The target is a DUF1905 domain-containing protein from Alphaproteobacteria. Its binding site is a patch of β-strands rich in aromatic side chains, bordered by loops and charged residues.

Target sequence: MEGDMDRFTFEAQVIQWRGPAPYFFAAIPAEVADKISRLRKVFSYGWGVIPVTVSIQSVPFCTSLFPKDGGYLLPLKDAVRKKLAIPEDGVLQIVLTLGRSE

The starting design is a helical minibinder of 94 residues: SKENLAEYKKVLALAKKLEAILEGKADMSDEEYRKAPKGDVEETIESIKKQAETEMVKKQVERLKLVKADKFLLYVSVFMMIMDLEEAIKELEQ

The binder lays helix 5 across the target's W17, Y23, F25 and F66, while helix 1 meets the loop carrying target W47. All structures and binding outcomes here are computed predictions, with no experimental measurements behind them. Each mutant is built from, and compared with, the best design so far, called the working design.

## Mutant 1: D70E/K71Q/M83E

Versus the starting design, D70E/K71Q/M83E is predicted to bind better. On helix 5, M83 simply rested against target T63. Glutamate keeps that contact, hydrogen-bonds to target S64 and forms salt bridges with target K77 and R100. In the preceding binder loop, E70 reaches target P20, while Q71 lets go of target W47. Matching the positive charge plausibly helps, though no mutation is tested alone. All three carry forward.

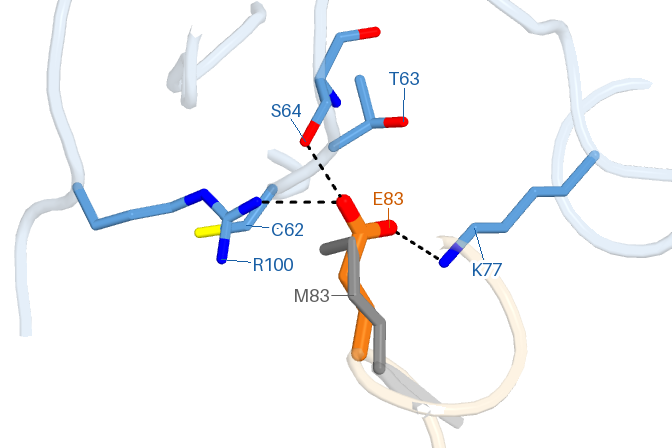
M83E beside target S64, K77 and R100, with the old side chain gray, the new one orange and target residues blue. Throughout, dashed lines are the polar contacts of just the one model drawn; the text counts only contacts that most of the models share.

## Mutant 2: F72W/E83L

With F72W/E83L, modelled binding drops. Binder F72 sits in a pocket formed by target W17, F25, F66, K68 and L73. Tryptophan keeps these neighbors, adding target W47 and a hydrogen bond to the backbone of target P67. Leucine at 83, however, cannot make glutamate's hydrogen bond or salt bridges, and binder D30 loses its bridge to target K68. Those polar losses may outweigh the added packing.

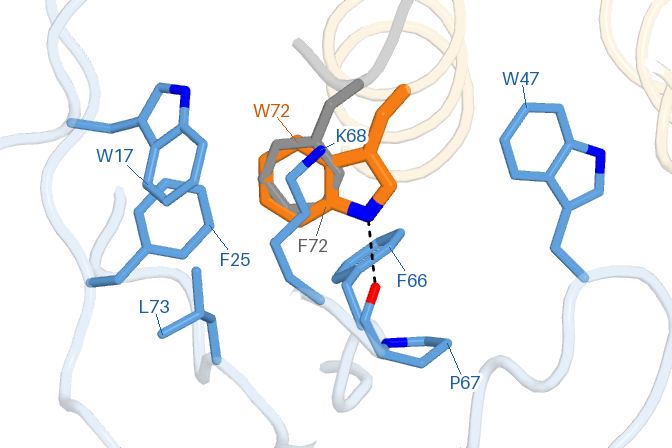
F72W among target W17, F25, W47, F66 and P67.

## Mutant 3: E23M/V76I

The E23M/V76I variant is a weaker predicted binder than the working design. In mid-helix 5, V76 touches target Y23, F25 and F66. Isoleucine loses Y23, and binder F72 slips off target F25, suggesting that the extra bulk disturbs the fit. On helix 1, M23 only grazes target G46, where glutamate had rested.

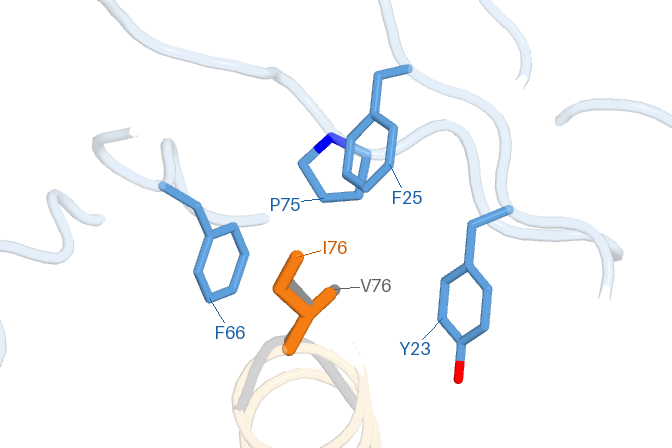
V76I facing target Y23, F25 and F66.

## Mutant 4: L73W/D84E

L73W/D84E is predicted to destabilize the complex. On helix 5, tryptophan at 73 keeps target W17 but trades Y23 for F25 and K68. Lengthening binder D84 to glutamate breaks its salt bridge with target K77 and brings its charge near target D78. Repulsion may contribute: even a conservative swap can put a charge beside the wrong neighbor.

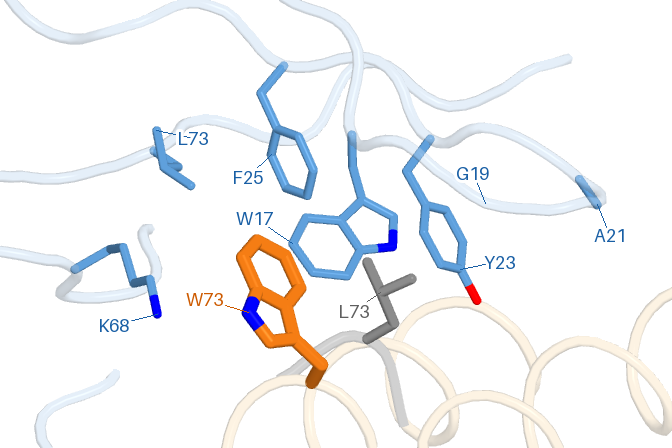
Binder L73W near target W17, Y23, F25 and K68.

## Mutant 5: K59E/M80L

My read on the prediction for K59E/M80L: probably no real difference in affinity. Position 59, on helix 4, has no lasting target contact with either charge. On helix 5, leucine at 80 keeps methionine's contacts with target P75 and K77 but loses Y23. The working design stays as it is.

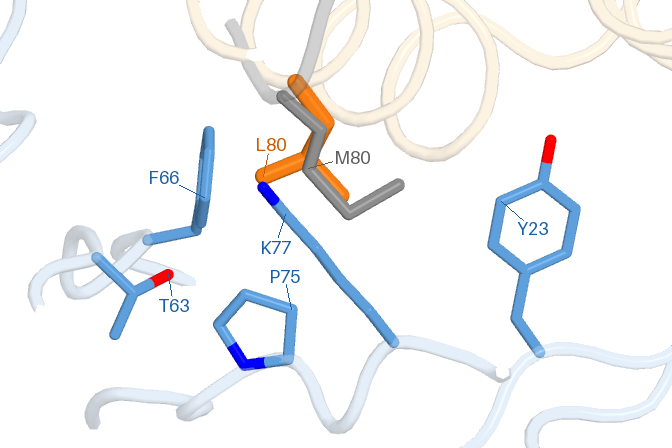
M80L beside target Y23, P75 and K77.

## Mutant 6: F79V/K90R

After F79V/K90R, predicted binding improves. Both sit on helix 5. Valine at 79 keeps target F66 but gives up V49, and R90 finds no steady partner where lysine had brushed target E102. The contacts don't explain the gain. Both mutations join the working design.

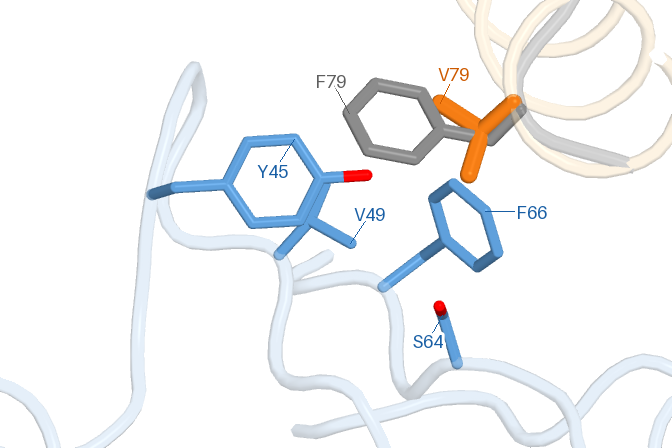
F79V next to target V49 and F66.

## Mutant 7: V67A/Q71R/Y75Q

Versus the working design, V67A/Q71R/Y75Q is predicted to bind about equally well. Alanine at 67 loosens helix 4's contact with target Y23, and R71 leaves target W47. Glutamine at 75 still hydrogen-bonds to W47 and touches target F66, but lacks tyrosine's reach to V49. New contacts elsewhere, including binder E19 with target Y45, may compensate. None of the mutations is kept.

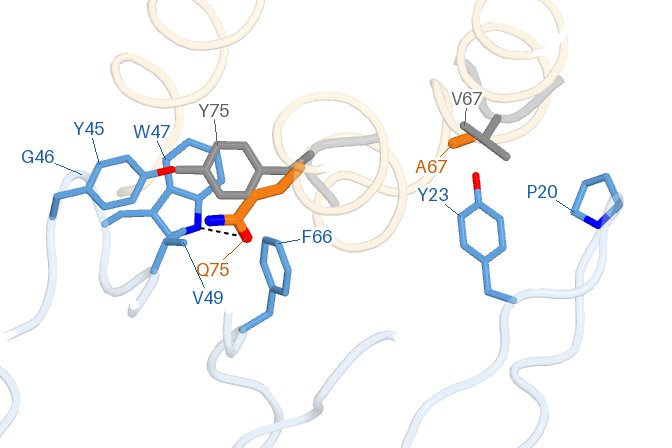
Y75Q and V67A with target Y23, W47, V49 and F66.

## Mutant 8: L66K/M80L

With L66K/M80L, modelled binding drops sharply. On helix 4, L66 leans against target A21, whereas lysine finds no stable contact. Leucine at 80 exchanges target Y23 for F66. Since M80L was part of a neutral pair in mutant 5, suspicion falls on L66K, which replaces a hydrophobic contact with a charge.

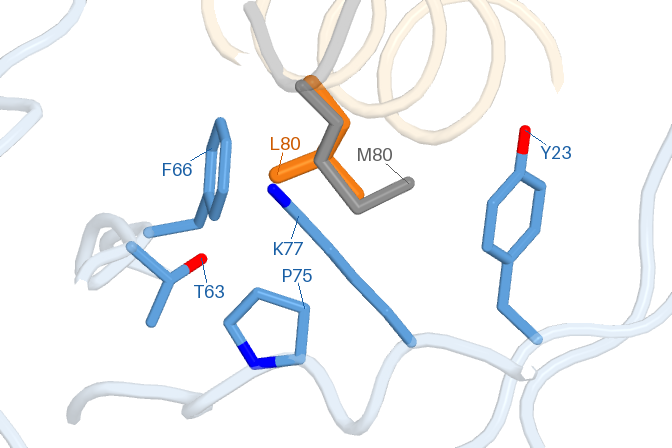
M80L among target Y23, F66, P75 and K77.

## Mutant 9: E19R/M80L

The E19R/M80L variant is a stronger predicted binder than the working design. On helix 1, E19 only skimmed target Y45, while the longer arginine lies against it, a common pairing with aromatic rings. L80 again meets target F66, P75 and K77. M80L has now accompanied neutral, worse and better results, so its partner mutations probably make the difference. Both changes carry forward.

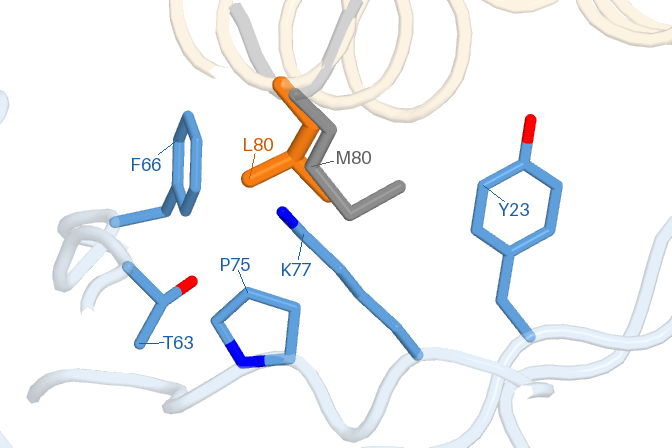
M80L with target F66, P75 and K77 nearby.

## Mutant 10: R19V/E23F/V76Y

R19V/E23F/V76Y is predicted to destabilize the complex severely. Valine at 19 abandons target Y45 for W47, and F23 settles against target W47 and G48. Tyrosine at 76 adds target Y23 and P75, but binder R63 loses both Y23 and its salt bridge to target D78. The large ring may gain its contacts by displacing a useful neighbor.

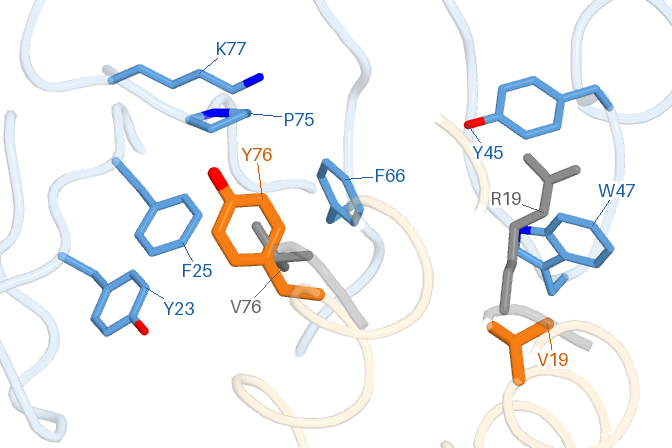
V76Y and R19V with target Y23, F25, Y45, W47 and F66.

## Mutant 11: E70W/Y75W/V79L

I read the prediction for E70W/Y75W/V79L as a probable large loss in affinity. Each enlarged side chain keeps its target partners, and W75 adds target P67. Farther out, binder R19 loses target Y45 and binder L66 loses target A21. The combined bulk may shift the binder enough to loosen its flanking helices.

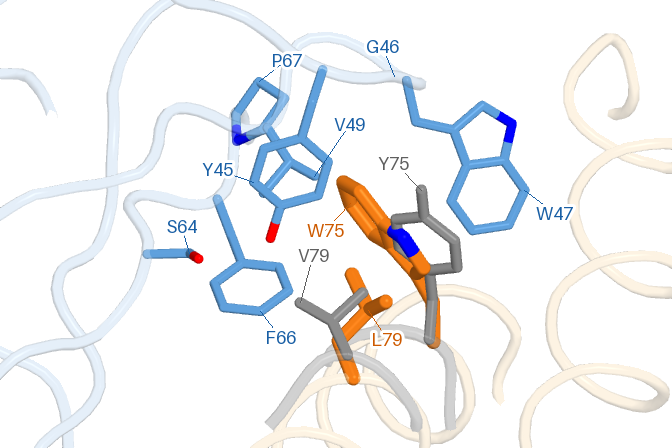
Y75W and V79L near target W47, V49, F66 and P67.

## Mutant 12: E23D/F72R/D84T

After E23D/F72R/D84T, computed binding deteriorates badly. Arginine at 72 gives up phenylalanine's pocket contacts for target W47 and the backbone of P67. T84 cannot maintain the salt bridge to target K77, while binder position 23 remains marginal. Vacating the aromatic pocket is a likely cost, though the lost charge pair could matter too.

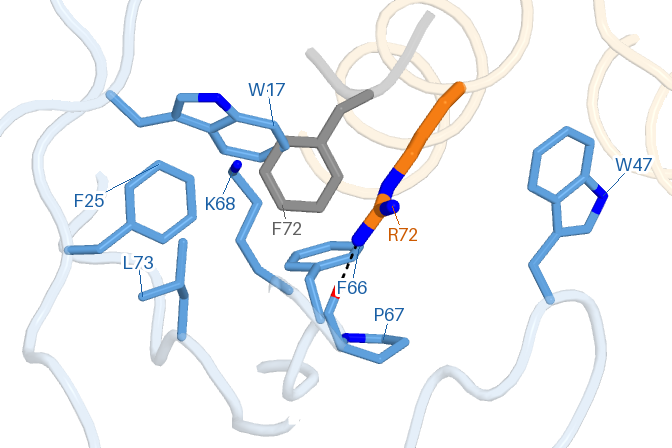
F72R among target W17, F25, W47, F66 and P67.

## Mutant 13: E70V/F72Y/L73I

Versus the working design, E70V/F72Y/L73I is predicted to bind far worse. Tyrosine adds only a hydroxyl at 72, yet it hydrogen-bonds to the backbone of target P67 and loses target F25, F66, K68 and L73. Binder I73 moves off target Y23 and F25 toward G19 and P20, and binder V70 loses P20. Weakened packing on the aromatic patch is the likely problem.

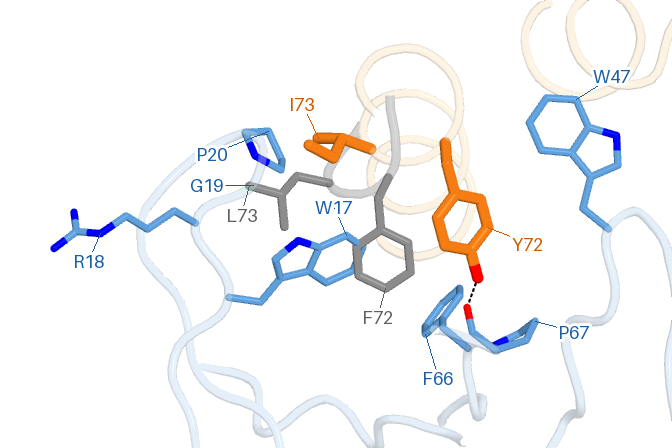
Binder F72Y and L73I with target W17, G19, P20, W47 and P67.

## Mutant 14: F72E/E87K

With F72E/E87K, modelled binding drops. Glutamate at 72 keeps target W17 and forms a salt bridge with target K68, but loses the rest of the pocket. Binder D30 meanwhile loses its own bridge to K68. Position 87, farther along helix 5, has no steady contact before or after. The new charge pair seems a poor substitute for a buried ring.

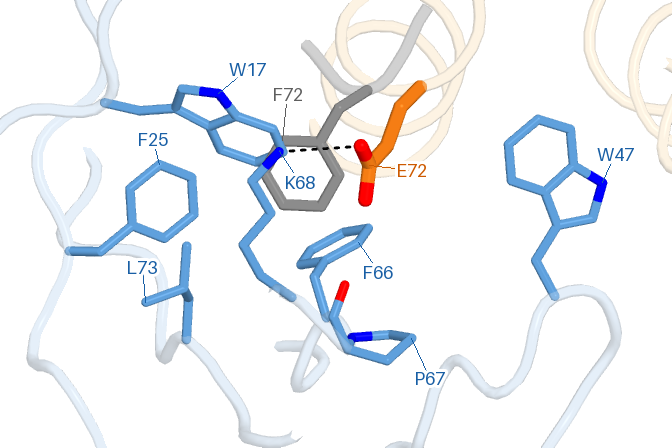
F72E beside target W17, F25, F66 and K68.

## Mutant 15: Q71I/E83W

The Q71I/E83W variant is a much weaker predicted binder than the working design. Binder I71 still touches target W47. Tryptophan at 83 spreads over target P51, C62 and T63 and even retains a hydrogen bond to S64, but it cannot form the salt bridge with target R100. Charge appears more valuable here than coverage.

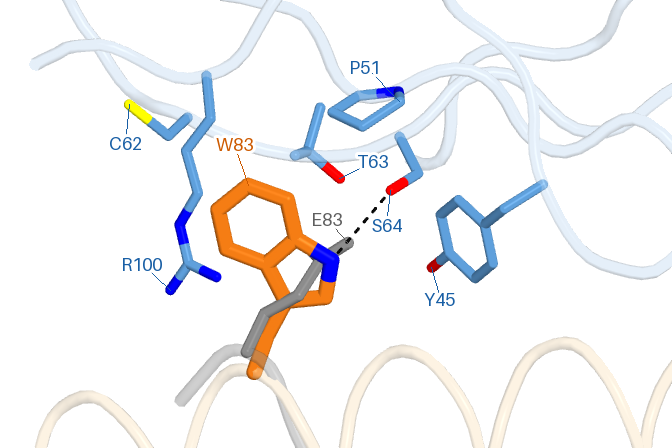
E83W near target P51, C62, T63, S64 and R100.

## Mutant 16: D30W/Y75I

D30W/Y75I is predicted to destabilize the complex. On helix 2, tryptophan at 30 removes the salt bridge to target K68 and offers no steady contact in return. Isoleucine at 75 keeps target W47 and F66 but falls short of V49. Either loss could contribute.

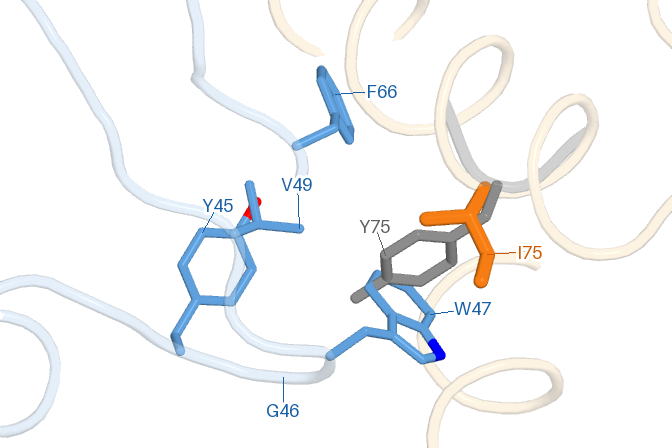
Y75I facing target W47, V49 and F66.

## Mutant 17: A26Y/V76M/E83Q

For A26Y/V76M/E83Q, the prediction suggests a probable loss in affinity. Y26, in a binder loop, makes fuller contact with target W47, and M76 adds target Y23 and P75, though binder Y75 loses target F66. Glutamine at 83 hydrogen-bonds to target T63 and S64 but lacks the charge to pair with R100. Both crowding at 76 and neutralizing 83 are plausible causes.

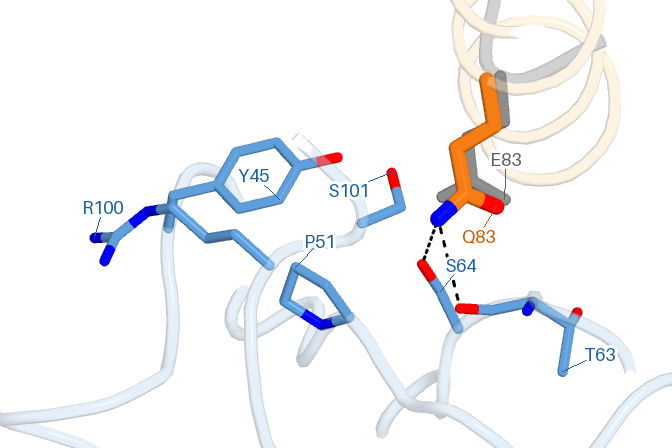
E83Q beside target T63, S64 and R100.

## Mutant 18: V79F/L80W

After V79F/L80W, predicted binding deteriorates. Phenylalanine at 79 touches target V49 and F66, which valine already reaches in the working design. Tryptophan at 80 trades target F66 for Y23. Binder R19 loses target Y45, and binder E83 loses its hydrogen bond to target S64, although it regains K77. The larger rings may change how helix 5 sits.

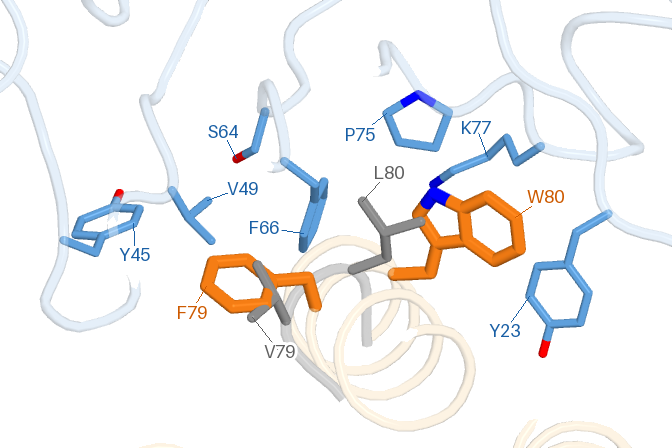
L80W and V79F with target Y23, V49, F66, P75 and K77.

## The resulting design

The best design is mutant 9, which is predicted to bind far better than the start. It carries E19R/D70E/K71Q/F79V/M80L/M83E/K90R.

Final sequence: SKENLAEYKKVLALAKKLRAILEGKADMSDEEYRKAPKGDVEETIESIKKQAETEMVKKQVERLKLVKAEQFLLYVSVVLMIEDLEEAIRELEQ

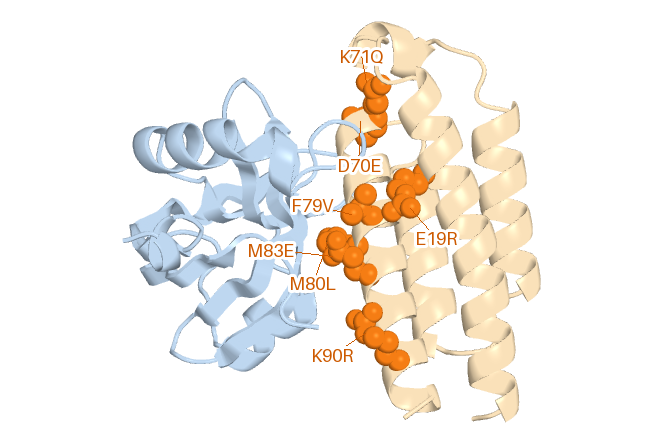
The final complex, with the target pale blue, the binder pale orange and side chains that differ from the start as orange spheres.

## What this target wants

The predictions favor a closely fitted hydrophobic face on helix 5, though every mutant changed several residues, so individual preferences are inferences. Phenylalanine suits binder position 72, in the pocket around target W17, F25 and F66; mutants carrying tryptophan, tyrosine, arginine or glutamate there all fare worse. Binder L73, V76, V79 and L80 supply modest aliphatic side chains, while Y75 lies against target W47 and S77 hydrogen-bonds to target Y23.

Around that face, the models favor complementary charges: binder E83 with target R100, D84 with target K77, D30 with target K68 and R63 with target D78. In the final model, binder R90 also pairs with target E102. On the flanks, they favor leucine at 66 against target A21 and arginine at 19 against target Y45.

The changes to avoid, by these predictions, are polar groups at binder position 72, removal of the negative charge at 83, and extra bulk at 76 or 79. Larger side chains often touch more of this target while the design as a whole loses predicted affinity.